Scientist: The target is an SCP2 domain-containing protein from the TACK group.

Target sequence: MCGSMGRVKEEFSKIVEAMNSIEEARKLLQGWDKVLQFEIEGEEPFYLKVEGGEAKLFDGKHEKPDLTFKGPEEVFYKMATGELDPTKAYMMRKYQIVGPLPEAIKFGRVLDAVRKAR

Starting minibinder sequence: QQQSSEEVIEEYKEAIEIAKKHVEELKEELRETEDEEEREEKEEQLEFAAEFIAELAEQIEEEEQQQ

Predicted complex (target, then binder):
Amino acid sequence: MCGSMGRVKEEFSKIVEAMNSIEEARKLLQGWDKVLQFEIEGEEPFYLKVEGGEAKLFDGKHEKPDLTFKGPEEVFYKMATGELDPTKAYMMRKYQIVGPLPEAIKFGRVLDAVRKAR
Amino acid sequence: QQQSSEEVIEEYKEAIEIAKKHVEELKEELRETEDEEEREEKEEQLEFAAEFIAELAEQIEEEEQQQ
Repeated sequence: MCGSMGRVKEEFSKIVEAMNSIEEARKLLQGWDKVLQFEIEGEEPFYLKVEGGEAKLFDGKHEKPDLTFKGPEEVFYKMATGELDPTKAYMMRKYQIVGPLPEAIKFGRVLDAVRKAR
Repeated sequence: QQQSSEEVIEEYKEAIEIAKKHVEELKEELRETEDEEEREEKEEQLEFAAEFIAELAEQIEEEEQQQ
């Protein structure tokens, strides 16, 4: 039995499906084996694992994530739906990134590829 | 498709330019901001943006040294 999903994880599952199906996004995933943790205030944590050119979501916390994104549920929901620009929100300190910024920028490129394909 | 070092460096430079523009906007806002709490928040955002720029500048140098 799968755990319940909050609305942020539900939006991220749609994003992950697109990451795996859109050619430009898949190209960026090649050789990028990373674990991205999401610690969202007001929702159960989940993480995104990229391995072998494929992205998958998992419930809970990973033991050794490469990046951790922390912040309020509302901020992440708005970013996932396109209502709030992630770069601007980050510069305004609306959410935190723990880990190397270059990897966060790479993730941003993957998300841009997904959004452009719409 | 694997990114080249040159493409990675260009993206970091672009992110730095975006951050620099944000820094200038914050400086302008601070000239107009009188509330102490609001000023403190903007000053913290300035410091954060400066650290972001410095981190990416280091990453550019590391990438160039790999070449």

All the structures and binding effects we discuss are computed rather than measured.

For the first step, how's binding affected by the binder swaps Q3D and H22F?

Colleague: Positively, the predictions say. The starting design has no reliable placement on the target, but this one does. On the binder's first helix, F22 rests against target M91 and M92, whose flexible, nonpolar side chains suit an aromatic ring. In the binder's N-terminal loop, D3 forms a salt bridge with target R109. Either swap could be responsible, and both go into the template, the best design so far.

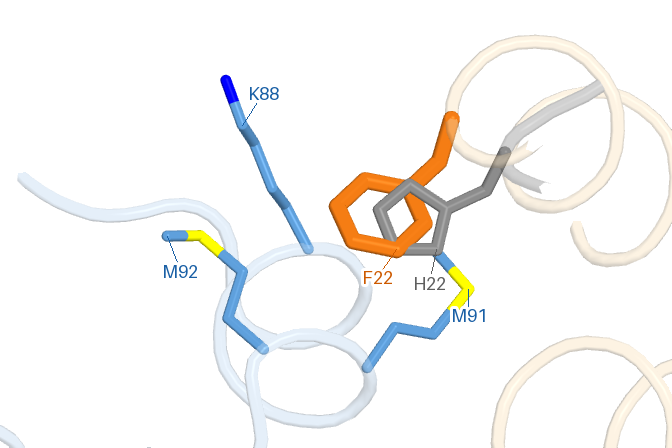
H22F beside target K88, M91 and M92, with the old side chain in gray, the new one in orange and target residues in blue. These views use one predicted model apiece and draw its polar contacts as dashes; the text goes by what most predictions agree on, which may be fewer bonds.

Scientist: After E11K and F52W, does the binder bind the target more or less avidly?

Colleague: Far less avidly, by prediction, and it loses its defined pose. In the template, E11 pairs with target R109, while F52, on the second helix, nestles among target T87, Y90, L101 and I105. Lysine would put like charges together, and tryptophan may overfill that patch. Neither swap is kept.

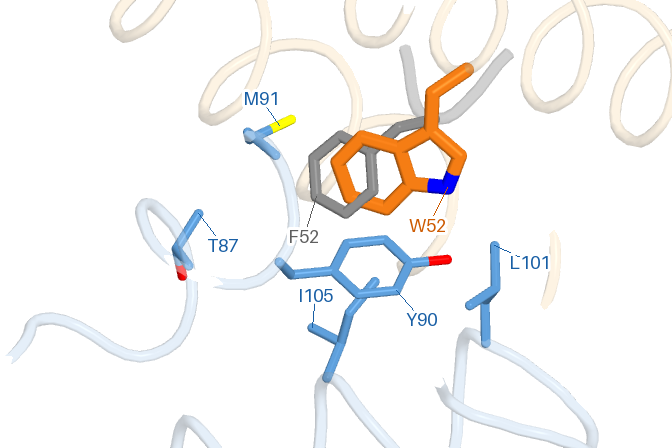
F52W with target T87, Y90, M91, L101 and I105.

Scientist: If the binder carried E7D, E11R and F52L, would its binding get stronger?

Colleague: No, it is predicted to weaken greatly, with no dependable pose. Binder E7 only grazes target R109, so I suspect the other swaps more. E11R again replaces a salt bridge with likely repulsion, and leucine may cover too little of the hydrophobic surface under binder F52. The template stands.

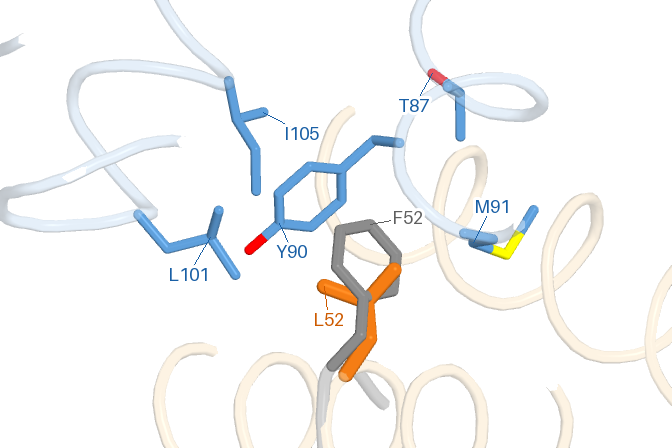
F52L with target T87, Y90, M91, L101 and I105.

Scientist: Are Q1D and F22W deleterious to binding?

Colleague: Yes, severely so in the model, and both are dropped. Binder Q1 just brushes target Q30, whereas F22 lies against target M91 and M92. The larger indole ring may not fit there, but the variant has no trustworthy pose in which to check that.

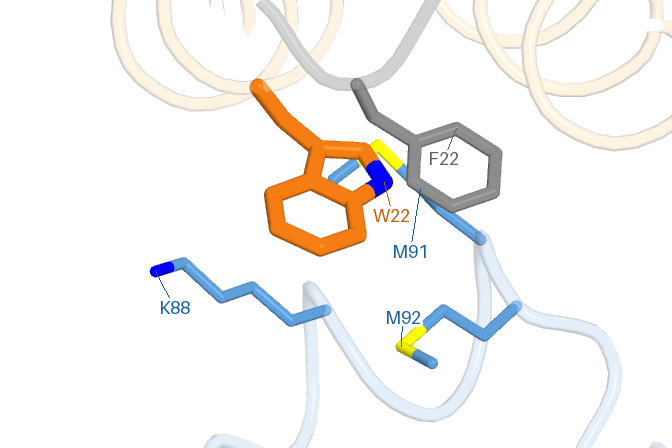
F22W near target K88, M91 and M92.

Scientist: How's binding affected by D3E, F22V and E55F?

Colleague: Negatively, as computed, and the placement becomes uncertain. All these binder positions touch the target in the template: D3 pairs with R109, F22 meets the methionines, and E55 leans on L101. Valine may be too short to replace the ring, though the other swaps could also contribute. We keep the template.

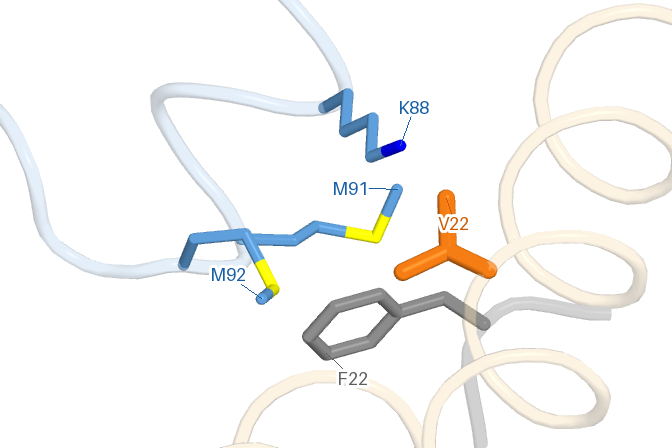
F22V near target K88, M91 and M92.

Scientist: After F22Y and E55M, does it bind more or less avidly?

Colleague: Less avidly, the prediction suggests, again without a settled pose, so neither is adopted. Tyrosine adds a hydroxyl that may be poorly accommodated beside target M91 and M92. Methionine looks compatible with target L101, but removing the binder's glutamate could have a cost of its own.

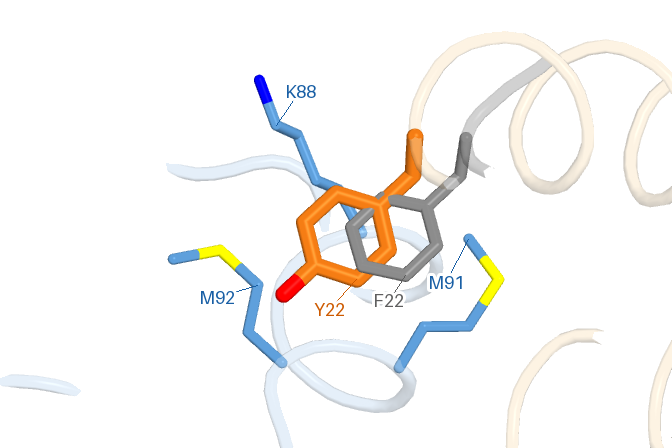
F22Y near target K88, M91 and M92.

Scientist: If the binder carried Y12W, A19W and L56Y, would binding get stronger?

Colleague: No, it is expected to be much weaker, and no clear pose emerges. In the template, Y12 touches target P102 and I105, A19 sits against target M91, and L56 meets target L101 and I105. Every swap enlarges a side chain already in contact, so crowding is a plausible cause. None is retained.

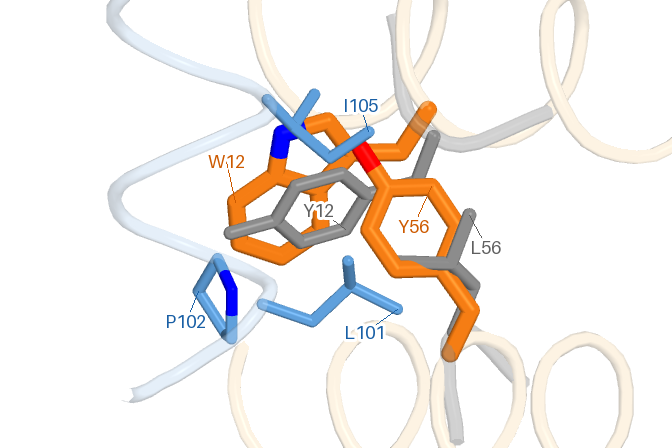
L56Y and Y12W laid onto the earlier design's pose, with target L101, P102 and I105.

Scientist: Is the combination of I18L, Q45Y and L56Y deleterious?

Colleague: Yes, strongly, according to the prediction, so the template is unchanged. Binder I18 contacts target T87, and binder Q45 contacts target M92, but the variant can't be placed reliably. L56Y recurs from the previous step, hinting that a longer, hydroxyl-tipped side chain suits target L101 and I105 poorly, although neither step isolates it.

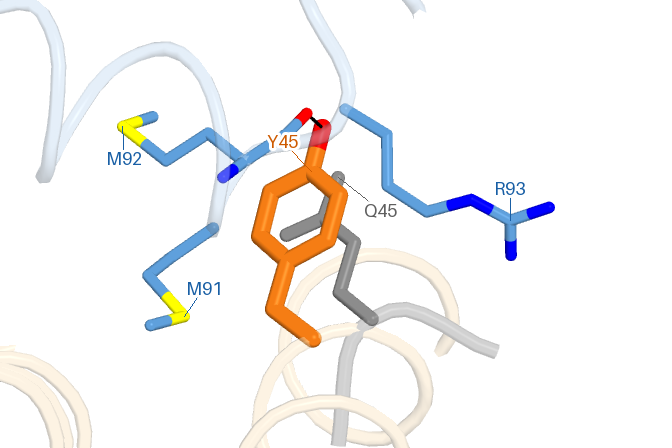
Q45Y beside target M91, M92 and R93.

Scientist: How's binding affected by V8T, Q45W and F48N?

Colleague: Positively, in the model. Binder F48 lies against target Y90, M91 and R93. Its replacement, N48, stays against M91 and R93 and hydrogen-bonds to R93 and the M91 backbone, so a small amide may suit this partly polar spot. Binder W45 meets target M92 as glutamine does, but offers a broader nonpolar face. Binder position 8 has no lasting contact either way.

The salt bridges also shift: target R93 pairs with binder E51 instead of E44, and binder D3 loses target R109. The credit can't be divided, and all three swaps join the template.

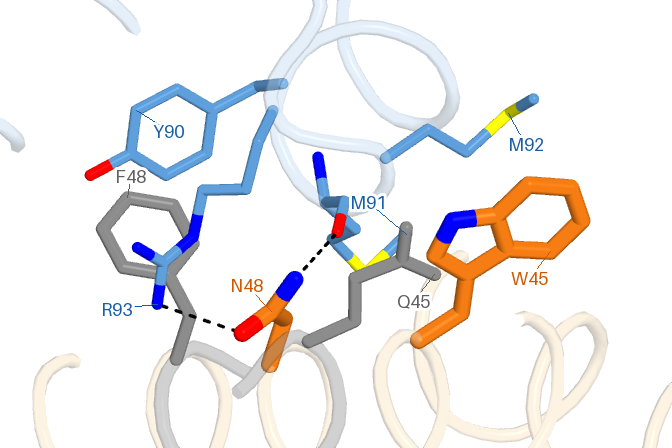
F48N and Q45W with target Y90, M91, M92 and R93.

Scientist: After Y12R, E25W and L56A, is binding more or less avid?

Colleague: Much less avid, as predicted by the model, and without a convincing pose. E25W removes the binder's salt bridge to target K88, Y12R replaces the ring on target P102 with a charged group, and L56A shortens the side chain reaching target I105. Any of those could matter, and all are discarded.

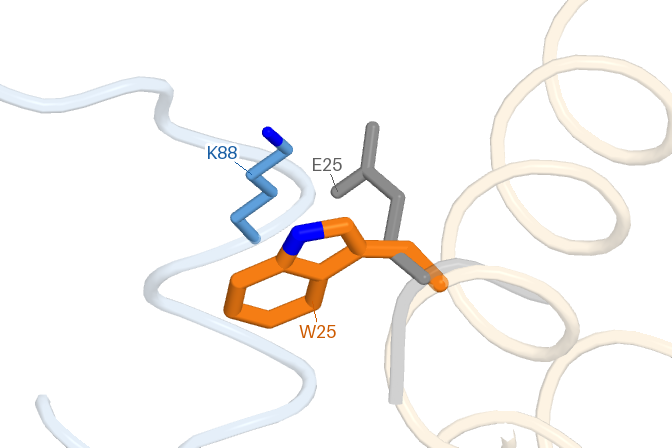
E25W laid onto the earlier design's pose, with target K88.

Scientist: Would Y12H, A49W and L56P make binding stronger?

Colleague: No, predicted binding falls sharply and the pose is undetermined, so the template stays. Proline probably disrupts the binder's second helix where L56 meets target I105. Binder A49 only skims target M91, yet may have no room for tryptophan, and histidine offers target P102 a smaller ring than tyrosine does.

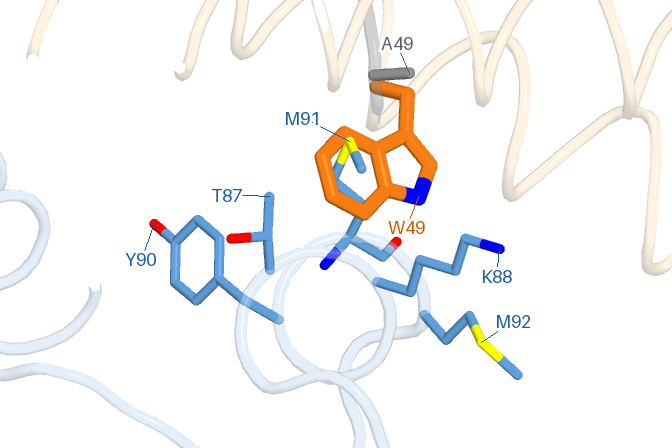
A49W laid onto the earlier design's pose, with target T87, K88, Y90, M91 and M92.

Scientist: Are D3L, E11M and E14Q deleterious to binding?

Colleague: No, together they are predicted to be highly advantageous. Binder D3 has no stable partner by now, whereas L3 settles against target L28 and K106. Binder M11 gives up the salt bridge to target R109, but still lies along that residue and also reaches I105 and K106. Binder position 14 makes no persistent contact before or after.

Lysine and arginine have long hydrocarbon stems beneath their charges, so I infer that covering those stems and their nonpolar neighbors outweighs the lost charge pair. The swaps enter the template as a group.

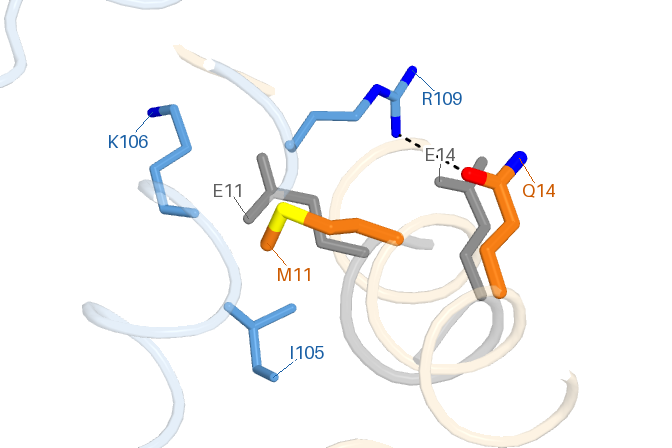
E11M and E14Q with target I105, K106 and R109.

Scientist: How's binding affected by I18T and A49G?

Colleague: Negatively, by computation, so we leave them out. Binder T18 still touches target T87, and G49, like alanine, hardly reaches target M91. The losses are elsewhere: binder A19 and F52 both come off M91. Glycine and threonine favor helices less than the residues they replace, which might loosen this part of the binder.

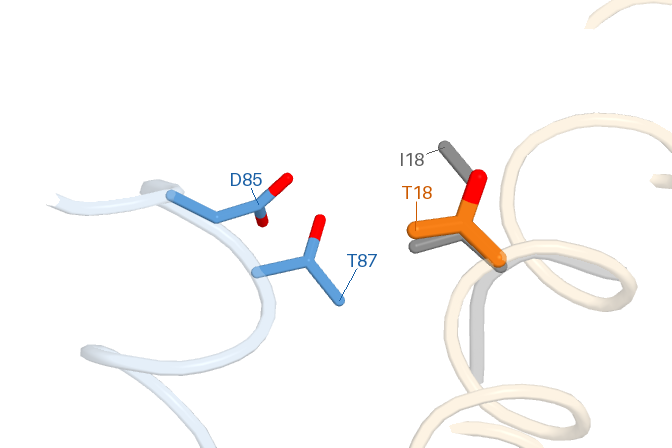
I18T beside target D85 and T87.

Scientist: After Q1N and L26F, does the binder bind more or less avidly?

Colleague: Apparently neither; predicted binding is about the same. Binder L26 has no regular contact, while F26 reaches target K88, M91 and M92. However, binder F22 moves off those methionines to target D85 and T87, and binder A19 loses M91. In the binder's loop, N1 touches target Q30 more lightly than Q1 does, and Q2 gains target G31. The gains and losses seem to cancel, and the template is left as it is.

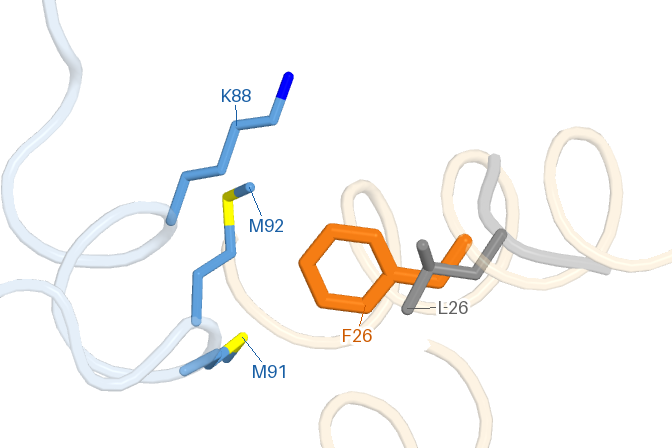
L26F near target K88, M91 and M92.

Scientist: If the binder carried Q1N along with I18T and A49G, would binding get stronger?

Colleague: No, it is expected to weaken instead. Binder N1 only brushes target K27 and Q30. T18 keeps target T87 and G49 remains at the fringe of target M91, but binder A19 and F52 again lose M91. The same losses appear without Q1N, which points to the other two swaps. None carries forward.

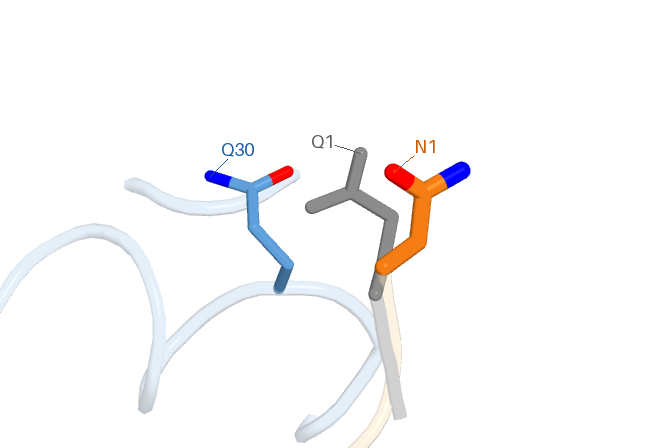
Q1N beside target Q30.

Scientist: Are A19M, E51F and F52P deleterious?

Colleague: Yes, the modelled loss is large, and they are set aside. Binder M19 keeps target M91 and adds T87, but F51 forfeits the salt bridge to target R93 and finds no stable substitute. Where binder F52 spreads across the hydrophobic patch, P52 merely grazes target M91 and L101, and probably distorts its helix. Binder N48 also loses its hold on M91, including the backbone hydrogen bond.

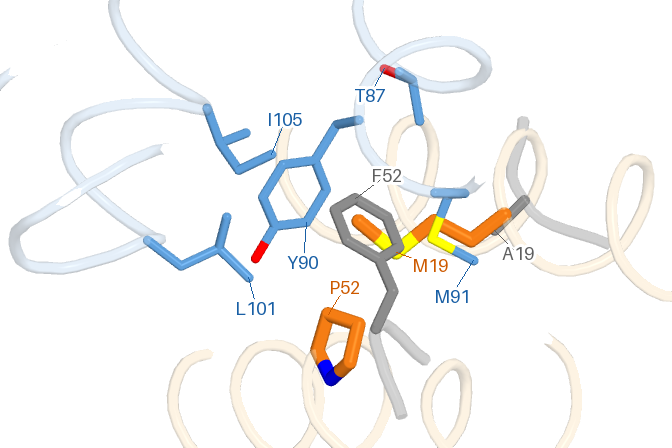
F52P and A19M with target T87, Y90, M91, L101 and I105.

Scientist: Which design is best overall?

Colleague: The template that emerges from D3L, E11M and E14Q. Relative to the start it carries Q3L, V8T, E11M, E14Q, H22F, Q45W and F48N. It is predicted to bind far better, and its interface is modelled with confidence.

Final sequence: QQLSSEETIEMYKQAIEIAKKFVEELKEELRETEDEEEREEKEEWLENAAEFIAELAEQIEEEEQQQ

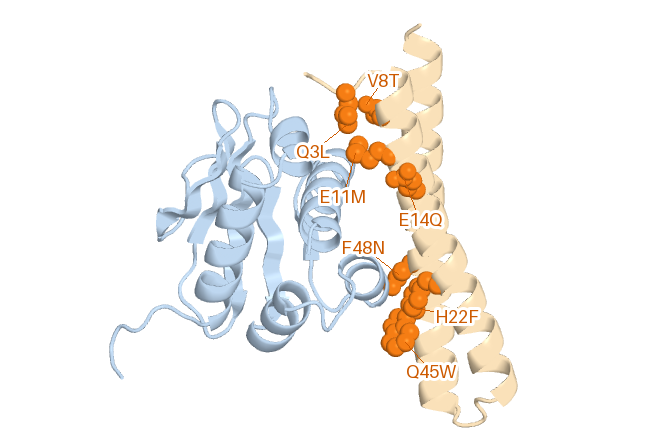
The whole final complex, with the target in pale blue, the binder in pale orange and side chains that differ from the start as orange spheres.

Scientist: So what does this target want from a binder?

Colleague: The predictions favor well-fitted nonpolar side chains at the center. Binder F52 spans target T87, Y90, M91, L101 and I105, while binder A19, F22 and W45 gather around target M91 and M92. Binder I18 supports target T87, Y12 covers P102, and A15 and L56 meet I105. Near target K106 and R109, they favor leucine at binder position 3 and methionine at 11 over acids, though those swaps arrive together. Polar groups fit where they have specific partners: binder N48 with the backbone of target M91, E25 with target K88, and E51 with target R93.

The warnings come from combined swaps, so each is tentative. The predictions favor keeping phenylalanine at binder positions 22 and 52, and avoiding positive charge at 11, bulky rings at 19, 49 and 56, and proline or glycine in the contacting stretch of the second helix. They also favor preserving the fit around target M91, since a new contact there may gain nothing if it displaces an existing one.